The starting design is an 82-residue minibinder that lays several β-strands and their neighbouring loops against TrbB, a thiol-disulfide isomerase for pilin assembly in the type-F conjugative transfer system of Vibrionales. All structures here are computer models, and every effect on binding is predicted from them rather than measured.

Target sequence: MNVFLRTLLLGVLMMLASPSFAQAQTRPVMTGQYALVFFHFSQCPECHHFAPTMKRLEQTTQLPVYDFSFDGQPIPGYITPIPTTSDITAAFFGELKHAITPATFLINVSNGKYVRLSEGNVPYTELLKSYQAVRADVTIMESLQ

Starting binder sequence: MILYEVESPAYRPPTDDQPPVLTAPVRNARTGEKILMFLELVEDYGDDPDDDDQEIGIYVDANGNRYLFYRRRGELFLRRLP

The binder's strands cover a largely hydrophobic surface. Binder Val21 rests on target Tyr66, binder Thr23 on target Phe68 and Ile88, and binder Leu36 on target Phe92, while binder Phe38 sits among the target's Met30, Tyr66, Phe68, Ile107 and Val109. More polar contacts flank this patch: binder Ser8 hydrogen-bonds to target Thr85 and Asp87, and binder Glu40 to the backbone of target Val29 and Met30. Each round mutates the best binder so far, called the template, and is judged against it.

## Round 1: Pro13→Gln

The loop mutation Pro13→Gln leaves predicted affinity about the same. Proline only grazes target Thr80 and Pro81, and glutamine grazes Thr80 alone. Elsewhere the binder gains contacts with target Ser110 and Asn111 but loses a backbone hydrogen bond to target Thr85. The starting design remains the template.

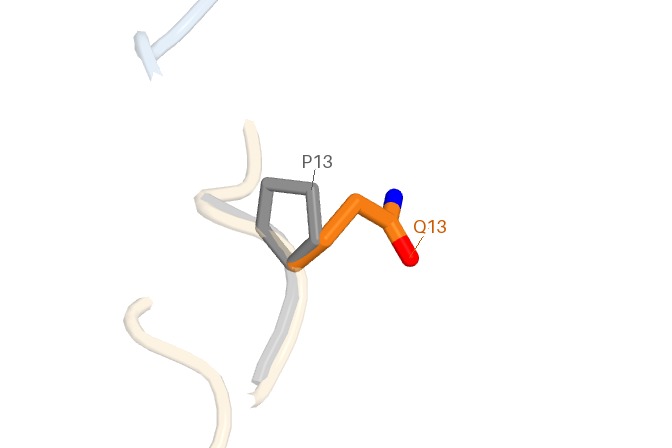
Pro13→Gln, with the old binder laid onto the new pose, the old side chain gray and the new one orange; target residues, blue in close-ups, are too distant to appear. The close-ups each come from a single predicted structure, whose polar contacts are dashed; only those that persist from model to model count as bonds in the text.

## Round 2: Ala10→Met

With Ala10→Met, predicted affinity is much lower. The alanine sits on a strand, lightly touching target Ile82, Pro83, Thr85 and Ile88. The methionine variant cannot be placed reliably on the target, so there are no new contacts to explain the loss. Alanine stays.

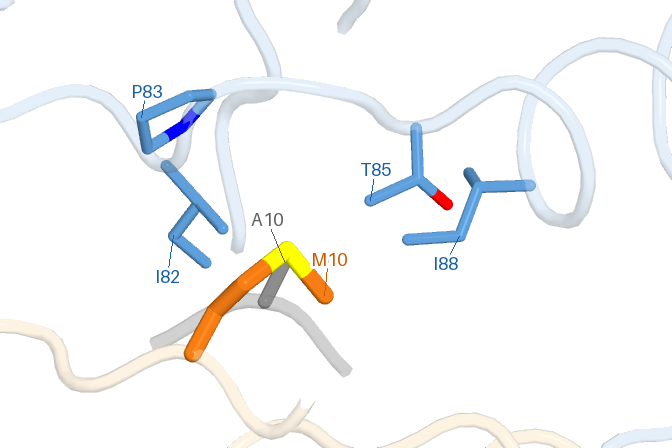
Ala10→Met beside target Ile82, Pro83, Thr85 and Ile88.

## Round 3: Asn63→Asp

Predicted affinity is higher after Asn63→Asp. In this binder loop, asparagine only brushes target Ser110, whereas aspartate forms a hydrogen bond with it. A carboxylate is a good acceptor for a serine, which may explain the gain, although binder Thr15 and Ile35 also settle against target Thr80 and Asn111, respectively. Asp63 enters the template.

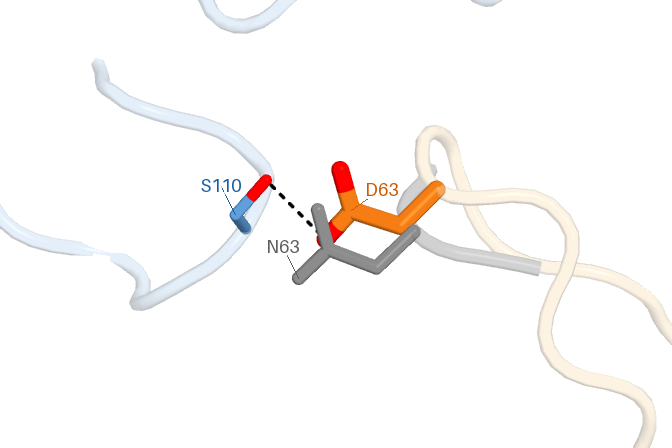
Asn63→Asp with target Ser110.

## Round 4: Thr23→Val

Thr23→Val gives a much higher predicted affinity. Both side chains reach from a strand to target Phe68 and Ile88, and they are nearly the same shape, but valine has a methyl where threonine has a hydroxyl. The likely benefit is that a polar group no longer has to shed water to lie against two hydrophobic residues.

The binder also shifts: its Ser8 gains a backbone hydrogen bond to target Asp87 and its Arg12 reaches target Tyr66. Its Phe38 leaves target Phe68, and its recent Thr15 and Ile35 contacts lapse. Val23 is carried forward.

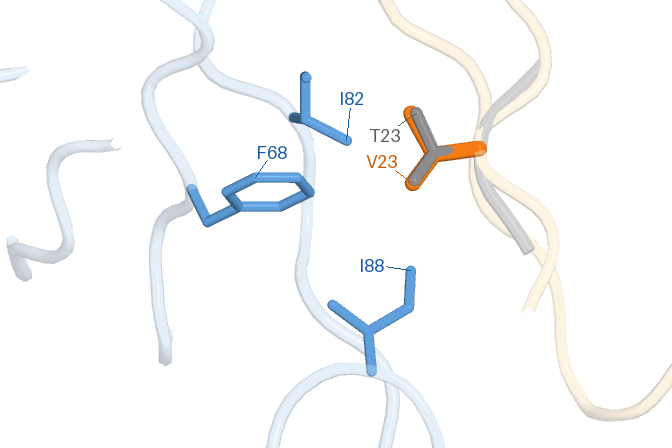
Thr23→Val with target Phe68, Ile82 and Ile88, the old binder laid onto the new pose.

## Round 5: Arg12→Leu

For Arg12→Leu, predicted affinity is much lower. Leucine keeps this strand position in contact with target Tyr66 and Ile82, but the binder moves and its Val21 comes away from Tyr66. Hydrophobic contact alone seems not to replace arginine's long, flexible, positively charged side chain. The template is unchanged.

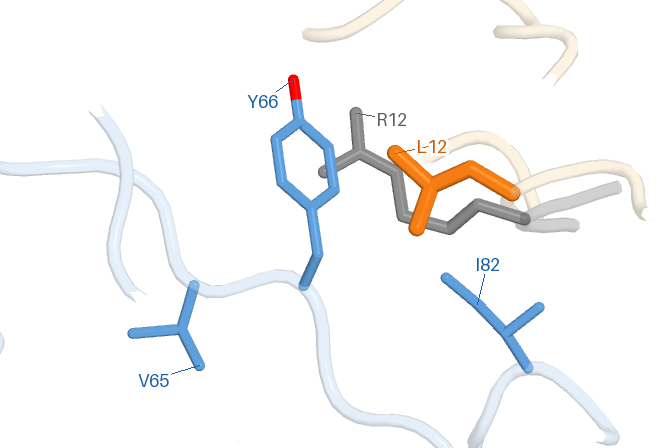
Arg12→Leu near target Val65, Tyr66 and Ile82.

## Round 6: Arg12→Tyr

At the same position, Arg12→Tyr also makes predicted affinity much lower. Tyrosine lies against target Tyr66 and Ile82, as arginine does, and even adds a hydrogen bond to the backbone of target Val65. These contacts do not account for the loss. Both replacements remove a positive charge and some flexibility, so either property may matter. Arg12 is retained.

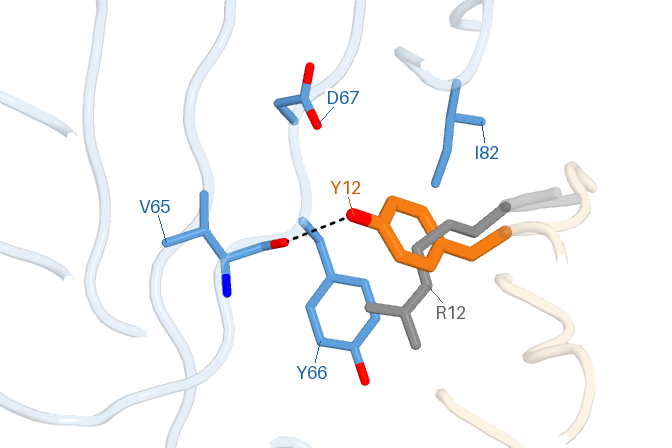
Arg12→Tyr with target Val65, Tyr66, Asp67 and Ile82.

## Round 7: Arg72→Val

Arg72→Val makes little difference to predicted affinity. Neither residue holds a steady contact with the target from this strand, which is probably why the change in size and charge is tolerated. The mutation is not kept.

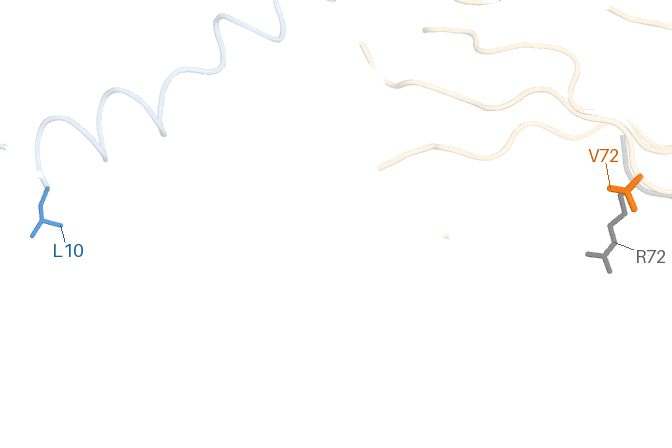
Arg72→Val with target Leu10.

## Round 8: Glu7→Pro and Glu40→Asp

When Glu7→Pro and Glu40→Asp are made together, predicted affinity is lower. Proline removes a negative charge close to target Asp87, but it scarcely touches that residue, and the adjacent binder Ser8 loses its backbone hydrogen bonds to target Thr85 and Asp87. At binder position 40, the shorter aspartate meets target Pro28 in place of Val29. Proline's rigid backbone may distort the loop, though the two effects cannot be separated. Both glutamates stay.

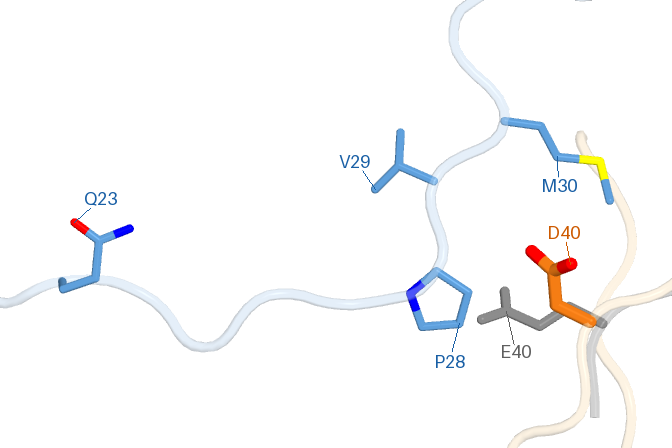
Glu40→Asp near target Gln23, Pro28, Val29 and Met30.

## Round 9: Gln54→Phe

Predicted affinity is essentially unchanged by Gln54→Phe. Like the glutamine before it, the aromatic ring finds no lasting partner on the target from this strand. The pose shifts and binder Asp63 loses its hydrogen bond to target Ser110, suggesting that this bond is not indispensable. The template keeps Gln54.

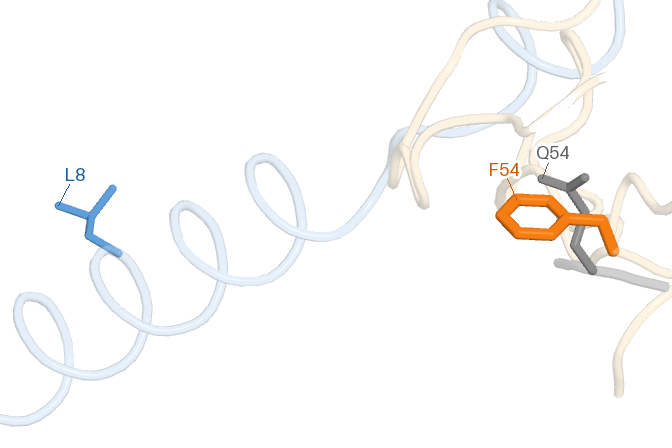
Gln54→Phe with target Leu8.

## Round 10: Leu36→His

After Leu36→His, predicted affinity is much lower. Leucine extends from a strand onto the ring of target Phe92, while the histidine variant yields no dependable bound model. A polar, flat imidazole is plausibly a poor substitute for an aliphatic side chain here, but no contacts are available to confirm this. Leu36 remains.

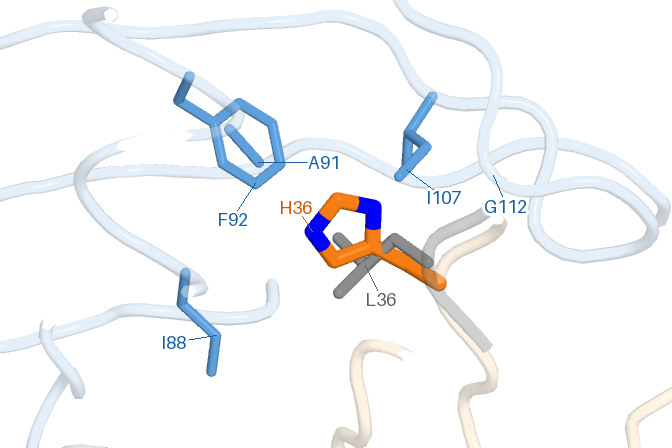
Leu36→His among target Ile88, Ala91, Phe92, Ile107 and Gly112.

## Round 11: Glu55→Leu

The Glu55→Leu variant has about the same predicted affinity as the template. This strand position makes no consistent target contact with either side chain, so the added hydrophobic surface apparently has nothing to hold. The mutation is set aside.

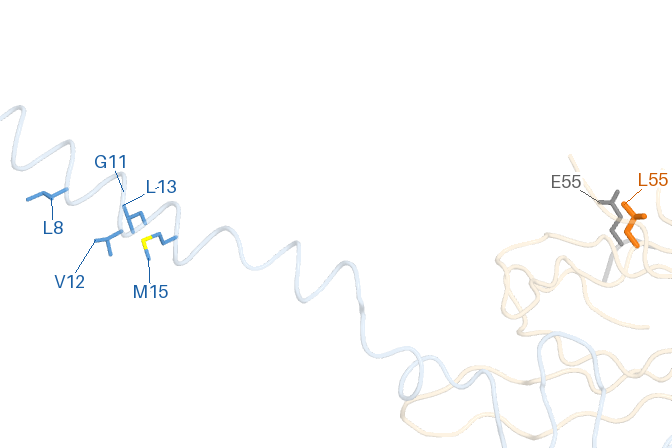
Glu55→Leu with target Leu8, Gly11, Val12, Leu13 and Met15.

## Round 12: Glu7→Tyr and Asp17→Gln

Pairing Glu7→Tyr with Asp17→Gln leaves predicted affinity roughly level. Tyrosine keeps the contact with target Asp87 without glutamate's like charge, but binder Ser8 loses its backbone hydrogen bond to that aspartate, and the two effects may cancel. Binder position 17, also in a loop, has no steady target contact before or after. Neither mutation is adopted.

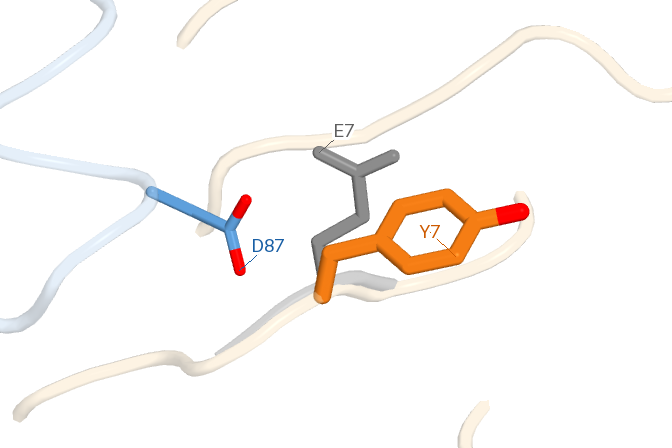
Glu7→Tyr beside target Asp87.

## Round 13: Ile35→Arg and Ala62→Val

With Ile35→Arg and Ala62→Val, predicted affinity is higher. Isoleucine only skims target Asn111, whereas arginine reaches from the same strand position to hydrogen-bond with the backbone of target Ser110. In the binder loop, valine exchanges alanine's contact with target Met30 for packing against target Val109 and Ser110. A long hydrogen-bond donor and a larger nonpolar group thus engage the same target loop, and either or both could supply the gain. Both join the template.

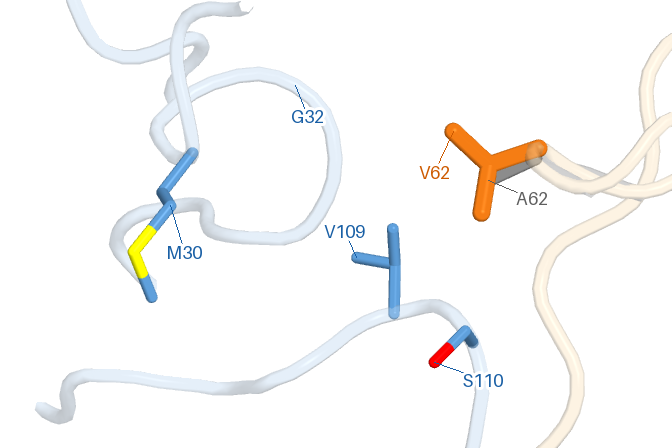
Ala62→Val with target Met30, Gly32, Val109 and Ser110.

## Round 14: Leu36→Phe and Phe38→Met

Together, Leu36→Phe and Phe38→Met make predicted affinity much lower. The new ring at binder position 36 keeps target Phe92 and also touches target Ile88, Ala91, Gly112 and Tyr114. Methionine at binder position 38 retains target Tyr66, Ile107 and Val109. Binder Arg35 gains contact with target Asn111, while binder Arg12 loses target Tyr66. Touching more residues need not mean fitting better, and the reshaped strand surface may seat less well. The pair is dropped.

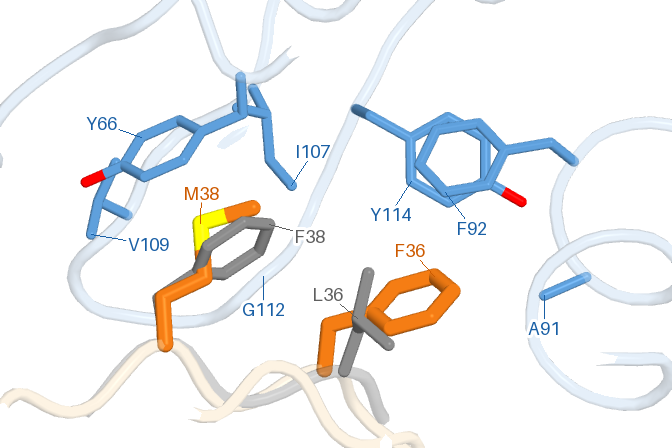
Leu36→Phe and Phe38→Met among target Tyr66, Ala91, Phe92, Ile107, Val109, Gly112 and Tyr114.

## Round 15: Glu7→His and Ala10→Tyr

Glu7→His combined with Ala10→Tyr has no clear effect on predicted affinity. Histidine removes the like charge near target Asp87 but makes only faint contact there. Tyrosine lies against target Ile82 and Pro83, which alanine merely brushes. The binder shifts, bringing its Arg12, Pro13 and Thr15 onto target Thr80, while its Ser8 loses the hydrogen bonds to target Thr85 and Asp87. A large residue can therefore fit at binder position 10 in this setting, apparently by trading one set of contacts for another. The template stands.

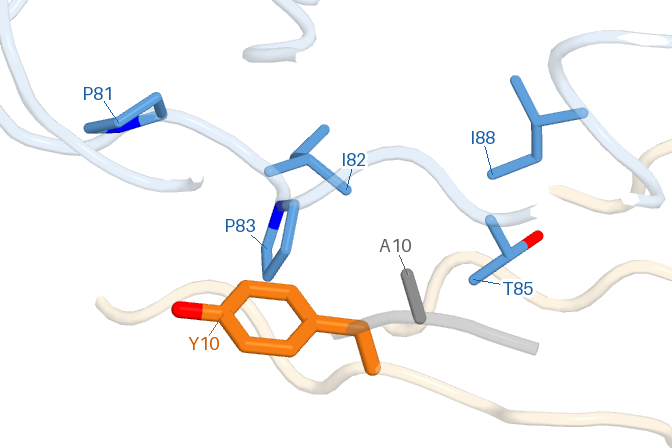
Ala10→Tyr with target Pro81, Ile82, Pro83, Thr85 and Ile88.

## Round 16: Phe38→Met

On its own, Phe38→Met gives a lower predicted affinity. Methionine still meets target Tyr66 and Val109 but no longer Ile107, while binder Arg35 picks up target Asn111. A rigid ring probably fills this hydrophobic site better than a flexible chain. The loss is smaller than in round 14, which suggests that Leu36→Phe adds a penalty in that pair. Phe38 is kept.

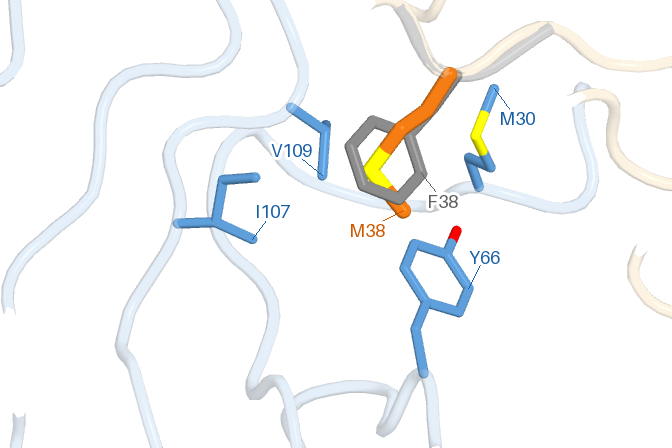
Phe38→Met with target Met30, Tyr66, Ile107 and Val109.

## What the target wants from a binder

The best design is the template from round 13, carrying Thr23→Val, Ile35→Arg, Ala62→Val and Asn63→Asp. Its predicted affinity is much higher than that of the starting design, and its interface is modelled with confidence.

Final binder sequence: MILYEVESPAYRPPTDDQPPVLVAPVRNARTGEKRLMFLELVEDYGDDPDDDDQEIGIYVDVDGNRYLFYRRRGELFLRRLP

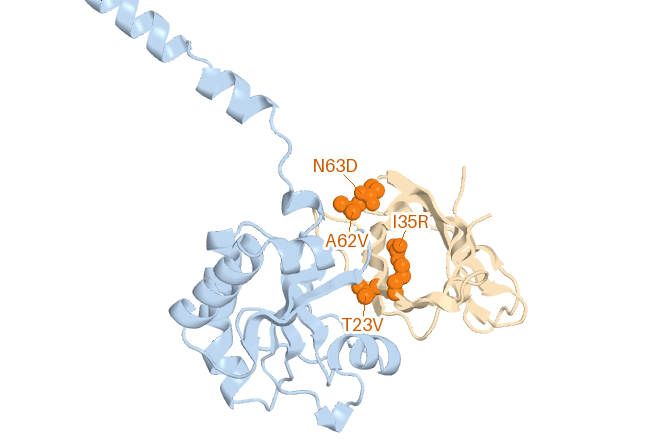
The final complex, with the target pale blue, the binder pale orange and the side chains that differ from the start as orange spheres.

The predictions favor a closely fitted hydrophobic centre on the binder: Val23 against target Phe68 and Ile88, Leu36 against target Phe92, and Phe38 against target Tyr66, Ile107 and Val109. Binder Val21 and Pro25 extend this surface, though neither is varied here. At binder position 12, over target Tyr66 and Ile82, arginine is strongly preferred to leucine or tyrosine.

Around the target's Ser110 loop, the predictions favor the binder's hydrogen-bonding Arg35 and nonpolar Val62, tested only as a pair. They also favor binder Asp63, although its hydrogen bond is not a steady feature of the final interface. Binder Ser8 supplies hydrogen bonds to target Thr85 and Asp87, while the mutations at binder positions 13, 54, 55 and 72 offer little.

On the same computed evidence, a binder should avoid polar side chains at positions 23 and 36, methionine at 10 or 38, the combination of Pro7 with Asp40, and probably a bulky ring at 36.